# Fitting a helical minibinder to a DUF1871 protein

The target, a DUF1871 domain-containing protein from Gemmatimonadaceae: MSDDDAHLIAAVSEVLFARWDPIGAKAMDPAWPRDEYEGYAASVLALVRANASDDVVAELLARIEDHWMGLTPSPLAGRIEVAAQLRAVVRQSRERHG

The starting binder, 85 residues long: DREIREAVRELARQVDYFVRLLRRHRPGDDLAEVQVANREFFRLFLRYREEYGGNPEFRRVLRYGLRRHFRAFRRFLRRERRSRQ

Predicted structure:
Amino acid sequence: MSDDDAHLIAAVSEVLFARWDPIGAKAMDPAWPRDEYEGYAASVLALVRANASDDVVAELLARIEDHWMGLTPSPLAGRIEVAAQLRAVVRQSRERHG
Amino acid sequence: DREIREAVRELARQVDYFVRLLRRHRPGDDLAEVQVANREFFRLFLRYREEYGGNPEFRRVLRYGLRRHFRAFRRFLRRERRSRQ
Repeated sequence: MSDDDAHLIAAVSEVLFARWDPIGAKAMDPAWPRDEYEGYAASVLALVRANASDDVVAELLARIEDHWMGLTPSPLAGRIEVAAQLRAVVRQSRERHG
Repeated sequence: DREIREAVRELARQVDYFVRLLRRHRPGDDLAEVQVANREFFRLFLRYREEYGGNPEFRRVLRYGLRRHFRAFRRFLRRERRSRQ
């Protein structure tokens, strides 16, 4: 994995923990590992790199919540906001690289 | 007390099952079984968090179990990515 890919995975992981956190890990324990959702980060990054709309990224988040975690999907508006943050963090890394 | 000890053992068994499942999984295999096991782990985790999460000792068990689960899952996904090169 390139250093740029590792950096992007870490950035996506941080947004997923800070902004998404569907199991409520942040509230449970301040020492909770911030890379909790890293396992999902590559799929998210692939969509964002492909310029998927925020709606498409939000749908992926709902599928993870449902199919991988067994949760009722979180509200769409919240997932759209998370998707926008993911787009922003990847864009910031691209501008740095470019 | 006794109920909590049983919950600890059940959580540990579920994590052990998940880890063994991931170890035997080969690239190209269907992911459905892994998804089912992942959902079952989170169902159990959230149930016990609701029932026993007020107990500080049990919260440590929850954290440790989720960390074991996460490490196994991350290792599995790294393997999946490498096998597609």

The target site has a hydrophobic region (I23, M28, W32, Y40, W68, M69) and a string of acids (D29, D35, E36, E38). The binder meets it with helices 2 and 3. All structures and binding effects described here are computed by a model, not measured. Each mutant is built on the best design so far, called the baseline, and compared with it. Swaps are always in the binder.

## 1. R49Q + R67K

R49, on helix 2, hydrogen-bonds to the target's I23 backbone and lies against M28. R67, on helix 3, touches target P33. The pair is predicted to be very harmful and is dropped. No reliable complex emerges; the shorter replacements may lack arginine's reach.

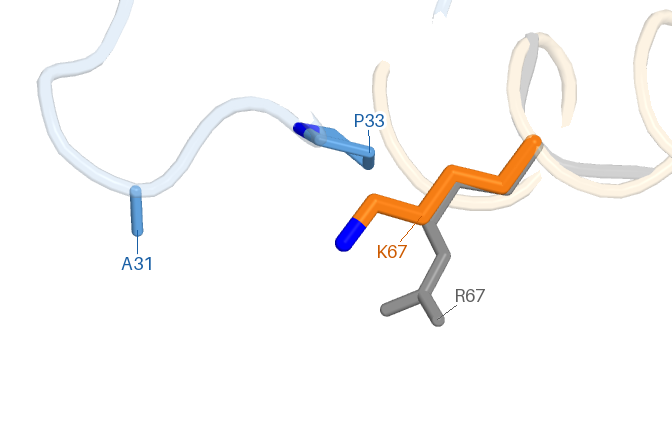
R67K near target A31 and P33, overlaid on the earlier pose, with the old side chain gray, the new one orange and target residues blue. The close-ups each come from a single predicted structure, whose polar contacts are dashed; a bond that most other predictions lack is treated as absent in the text.

## 2. L31E + F42L

On helix 2, L31 has no lasting contact, while F42 rests on target I23 and M69. This mutant is far more likely to bind, by the model, and becomes the baseline.

E31 reaches target W68, and L42 keeps phenylalanine's partners. Binder Q35 gains hydrogen bonds to target H67, while V34 and N38 stop packing on W68 and R39 loses its bond to the H67 backbone. The smaller leucine may let the helix settle differently, though either swap could be responsible.

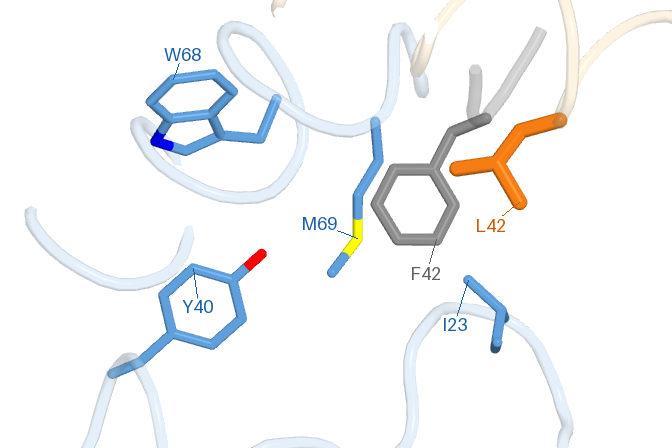
F42L among target I23, Y40, W68 and M69.

## 3. F76M

In the baseline, F76 on helix 3 leans on target W68. The swap is predicted to be strongly deleterious, so phenylalanine stays. The model cannot place the mutant with confidence, which suggests that a flexible chain is a poor substitute for a rigid ring beside this tryptophan.

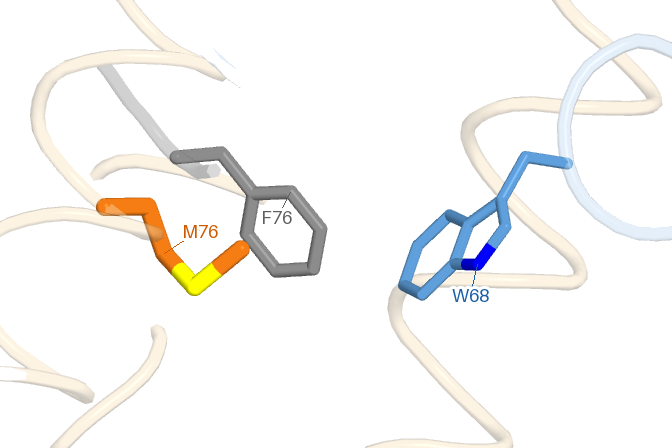
F76M beside target W68.

## 4. Q35A + R74A

Binder Q35 hydrogen-bonds to target H67 and touches W68; R74 forms a salt bridge with target E36. By the model, the mutant is less likely to bind, and it is set aside.

A35 still meets H67 and W68, but A74 only grazes G39. Binder R39 also loses a salt bridge to target D66, while R67 gains one to D35. The lost polar interactions probably outweigh the gains.

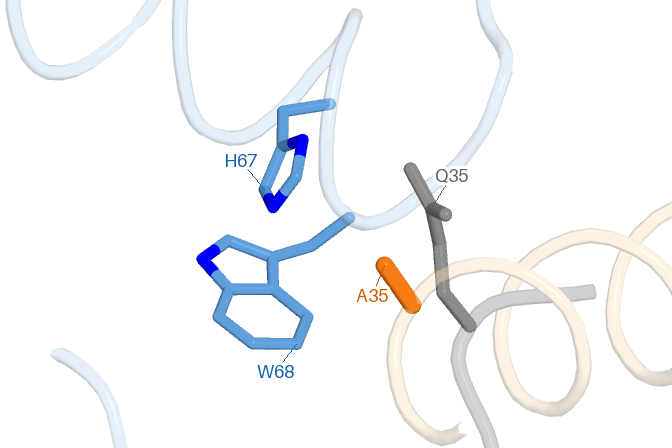
Q35A beside target H67 and W68.

## 5. I4M + R63K + L77M

I4, on helix 1, has no steady target contact. On helix 3, R63 pairs with target D29, and L77 touches G39, Y40 and W68. The combination is predicted to be beneficial, and all three swaps are carried forward.

K63 keeps the salt bridge and adds packing on W32, M77 touches only G39, and M4 still makes no steady contact. Binder N38 gains a hydrogen bond to Y40 and, with V34, returns to W68, while Q35 leaves H67. Closer engagement of the target's aromatics may explain the gain, but no swap is isolated.

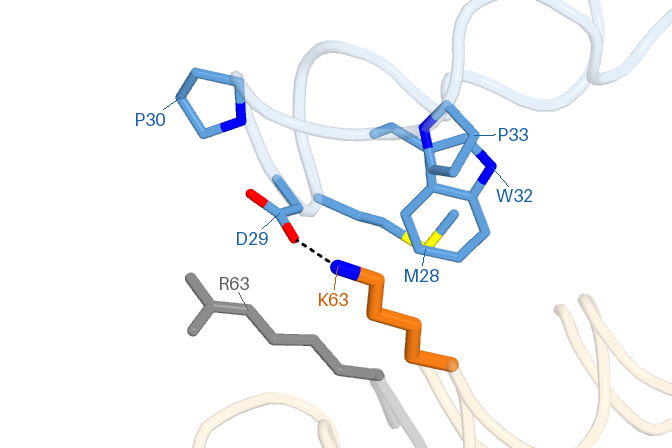
R63K with target M28, D29, P30, W32 and P33.

## 6. L66V + F70L

Along helix 3, L66 contacts target W32 and E36, and F70 contacts D35 and E36. The model finds this mutant much less likely to bind, and the baseline stands. No dependable pose results. Valine, which is shorter than leucine and less suited to a helix, may fail to reach W32, although F70L could also contribute.

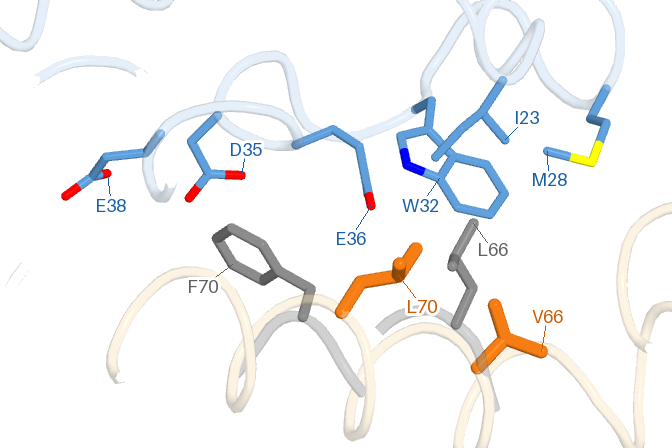
F70L and L66V overlaid on the earlier pose, near target I23, M28, W32, D35, E36 and E38.

## 7. K63R + L66R

K63 pairs with target D29 and, like L66, lies against W32; L66 also touches E36. These swaps are predicted to be harmful and are not kept.

R63 retains the D29 salt bridge and R66 makes one with E36, but neither packs on W32. Binder R67 also leaves W32 and P33, and R49 loses its bond to I23. Although F45 picks up W32, the added charge pair apparently does not repay these losses.

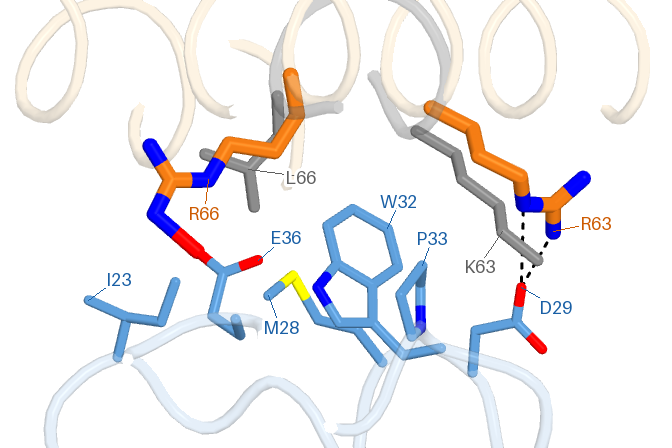
L66R and K63R with target I23, M28, D29, W32, P33 and E36.

## 8. N38D + R39L

Binder N38 hydrogen-bonds to target Y40 and the W68 backbone. R39 bonds to the H67 backbone and stretches along H67 to G70. A severely deleterious effect is predicted, and the mutant is discarded.

Its placement is uncertain. Neither aspartate nor leucine can donate a side-chain hydrogen bond to a backbone carbonyl, a plausible reason for the loss.

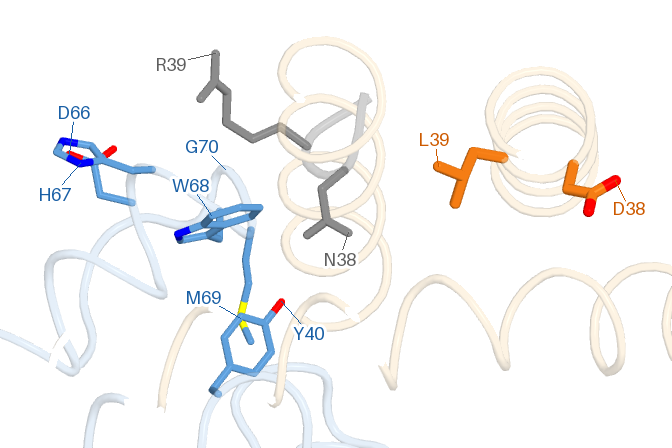
R39L and N38D overlaid on the earlier pose, near target Y40, D66, H67, W68, M69 and G70.

## 9. Q35D + R74S

Binder Q35 touches target W68, while R74 pairs with target D35 and rests on E38. Binding is far less likely by the model, so neither swap survives. No convincing complex forms, perhaps because the mutant adds an acid and removes a base opposite an acidic target.

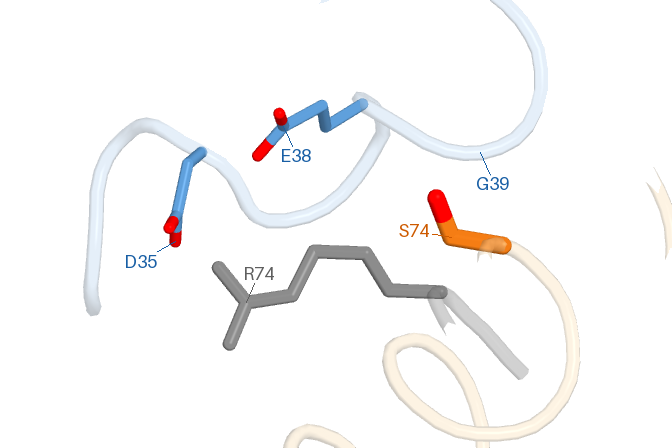
R74S near target D35, E38 and G39.

## 10. E31A + K63R + M77Y

Binder E31 contacts target W68, K63 engages D29 and W32, and M77 sits over G39. The set is predicted to be very harmful, leaving the baseline unchanged. Without a trustworthy pose the cause is unclear, but tyrosine may be too bulky at 77, and alanine may fall short of W68.

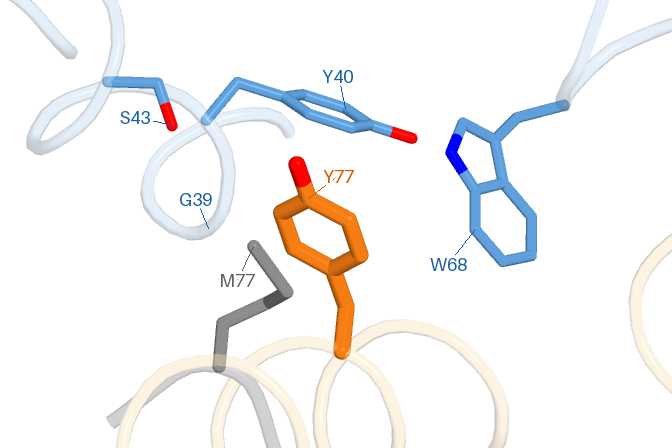
M77Y near target G39, Y40, S43 and W68.

## 11. L42M + F45M

On helix 2, L42 meets target I23 and M69, and F45 meets I23 and M28. The methionines are predicted to be highly deleterious and are dropped. The model settles on no firm arrangement. Both positions remain hydrophobic, so shape or rigidity probably matters here too.

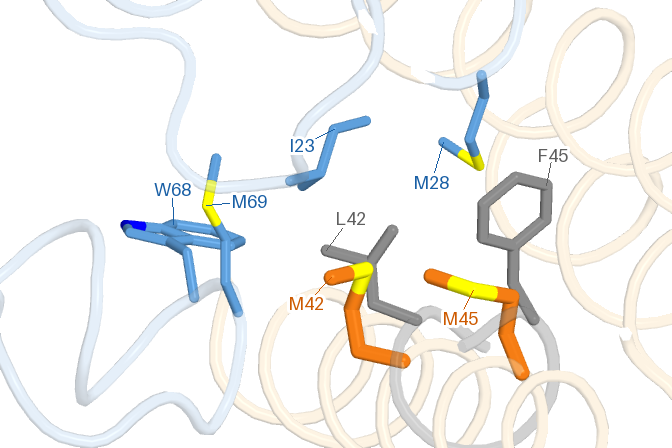
L42M and F45M with target I23, M28, W68 and M69.

## 12. F70A

Binder F70 lies against target D35 and E36. With alanine there, the design is more likely to bind, by the model, and it becomes the baseline.

A70 only brushes E36, but binder L62 now reaches M28 and R74 reaches G39. A bulky nonpolar ring is a poor partner for carboxylates, and removing it may let helix 3 sit closer.

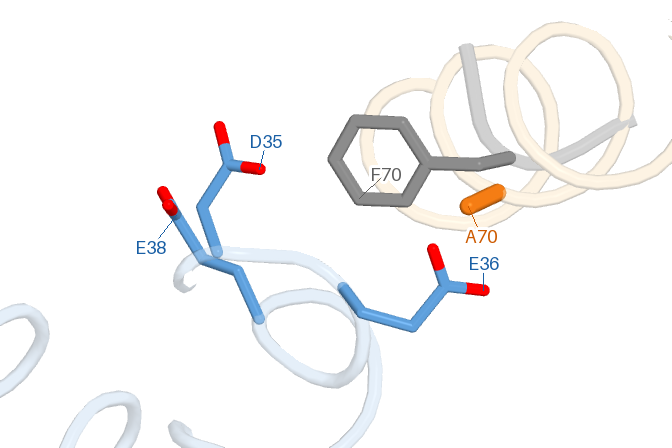
F70A opposite target D35, E36 and E38.

## 13. R39N + R67H + F73V

Binder R39 covers target H67 to G70. R67 touches W32 and P33 and forms salt bridges with D35 and E36, while F73 rests on G39, Y40 and W68. The prediction is that these swaps are very harmful, and none is retained.

N39 and H67 of the binder hardly reach the target, the salt bridges from position 67 vanish, and V73 loses G39. Binder M77 spreads onto Y40 and W68, but apparently cannot make up for the lost length and charge.

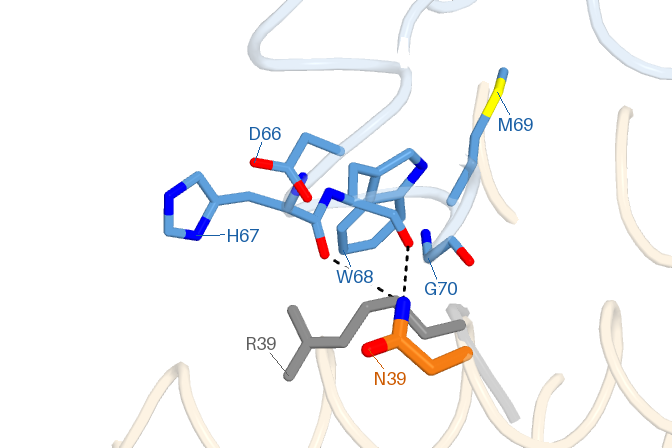
R39N beside target D66, H67, W68, M69 and G70.

## 14. Q35E + L42A + R81Q

Binder Q35 contacts target W68, L42 contacts I23 and M69, and R81 contacts A42. This mutant is much less likely to bind, by the model, and is abandoned. No reliable pose is found. Alanine may leave a hydrophobic gap, and the other swaps make the binder less positive.

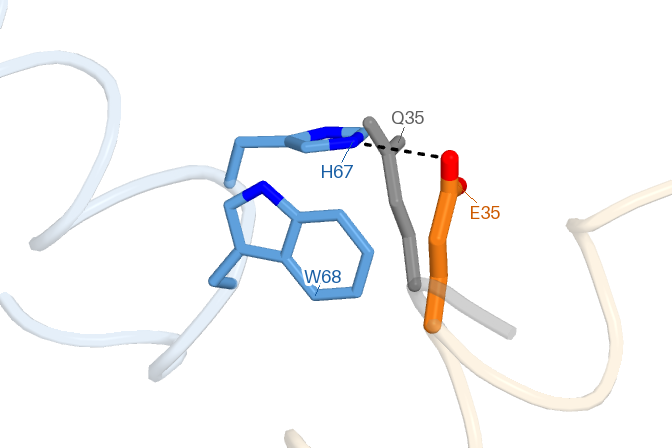
Q35E near target H67 and W68.

## 15. Y64R

Y64, on helix 3, has no persistent target contact. The swap is predicted to be neutral and is not adopted. R64 makes no steady contact either, which probably explains the tolerance, although the L62–M28 and R74–G39 contacts lapse.

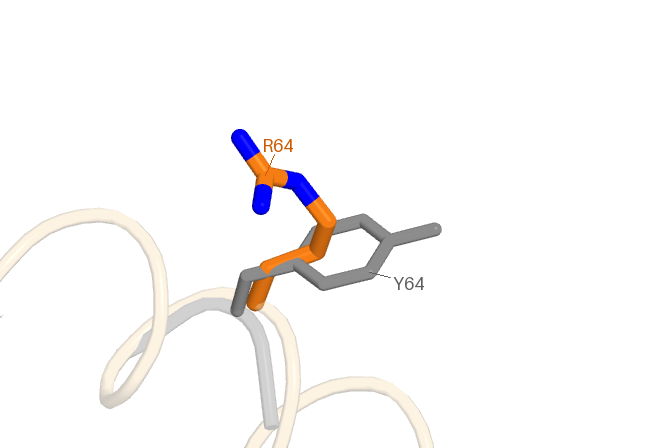
Y64R, with no target residue close enough to draw.

## 16. Q35A + R59F

Binder Q35 touches target W68, and R59, on helix 3, skims M28. The pair is predicted to be harmless but no improvement, so the baseline holds.

A35 meets H67 and W68. F59 packs on M28 and D29 while binder L62 leaves M28, perhaps an even trade. The tolerance of Q35A hints that R74A was the costly swap in mutant 4, though Q35 had hydrogen bonds to lose there.

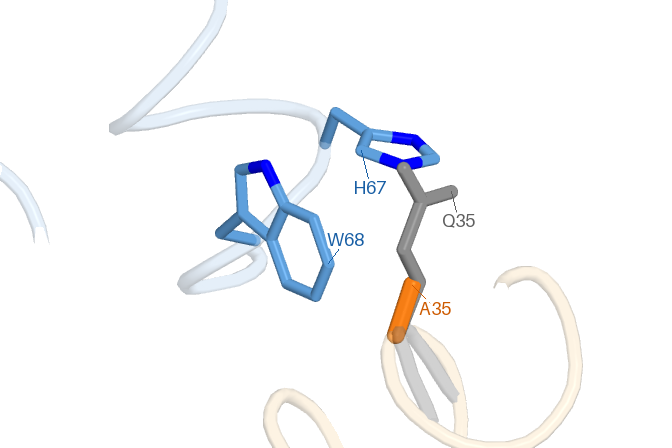
Q35A next to target H67 and W68.

## 17. R39T + K63E

Binder R39 spans target H67 to G70, and K63 pairs with D29 while touching W32. The model predicts a strongly deleterious effect, and the mutant is rejected.

T39 reaches only M69 and G70. E63 touches M28 and W32 but puts a negative charge beside D29. Binder N38, F45 and L66 also lose packing. Repulsion and reduced coverage of W68 probably both contribute.

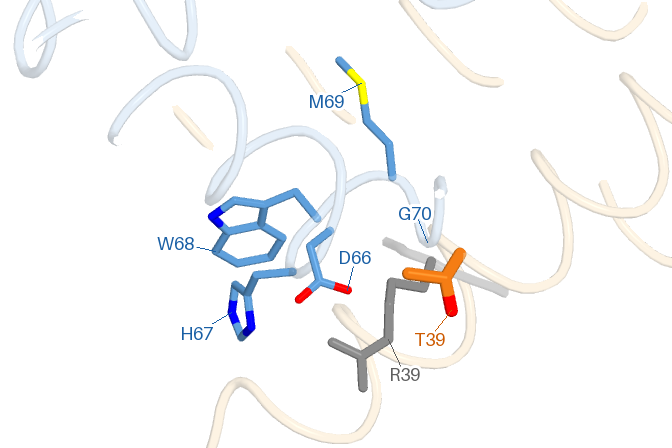
R39T beside target D66, H67, W68, M69 and G70.

## What the target wants

The best design is mutant 12, carrying I4M + L31E + F42L + R63K + F70A + L77M. By the model it is far more likely to bind than the starting design, and its interface is confidently predicted.

Final sequence: DREMREAVRELARQVDYFVRLLRRHRPGDDEAEVQVANREFLRLFLRYREEYGGNPEFRRVLKYGLRRHARAFRRFMRRERRSRQ

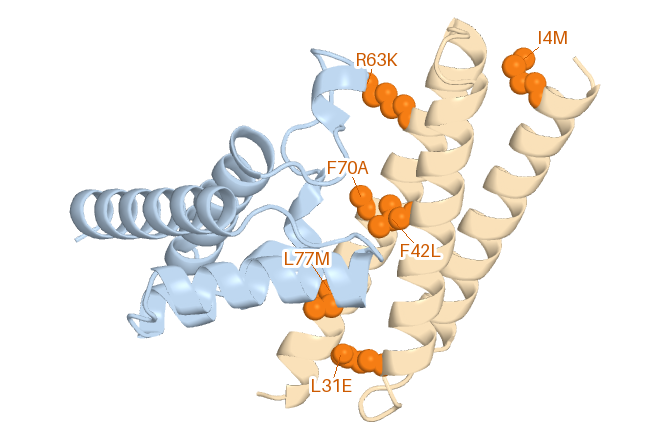
The final complex, with the target pale blue, the binder pale orange and the side chains changed from the start shown as orange spheres.

The predictions favor well-fitted hydrophobic side chains on the binder: L42 and F45 against the target's I23, M28 and M69, L66 against W32, and F73 and F76 near W68. They favor keeping N38 and R49, which hydrogen-bond to the target's backbone, and a long R39 along H67 to G70. Opposite the target's acids, they favor positive charges at 63, 67 and 74, with a small alanine at 70. Positions 59 and 64 appear tolerant, and 35 can accept alanine.

The predictions disfavor methionine in place of the contacting phenylalanines, shortened interface arginines, arginine or valine at 66, and acids at 35, 38 or 63. Most of these swaps appear only in combinations, so the overall pattern is firmer than the verdict on any one position.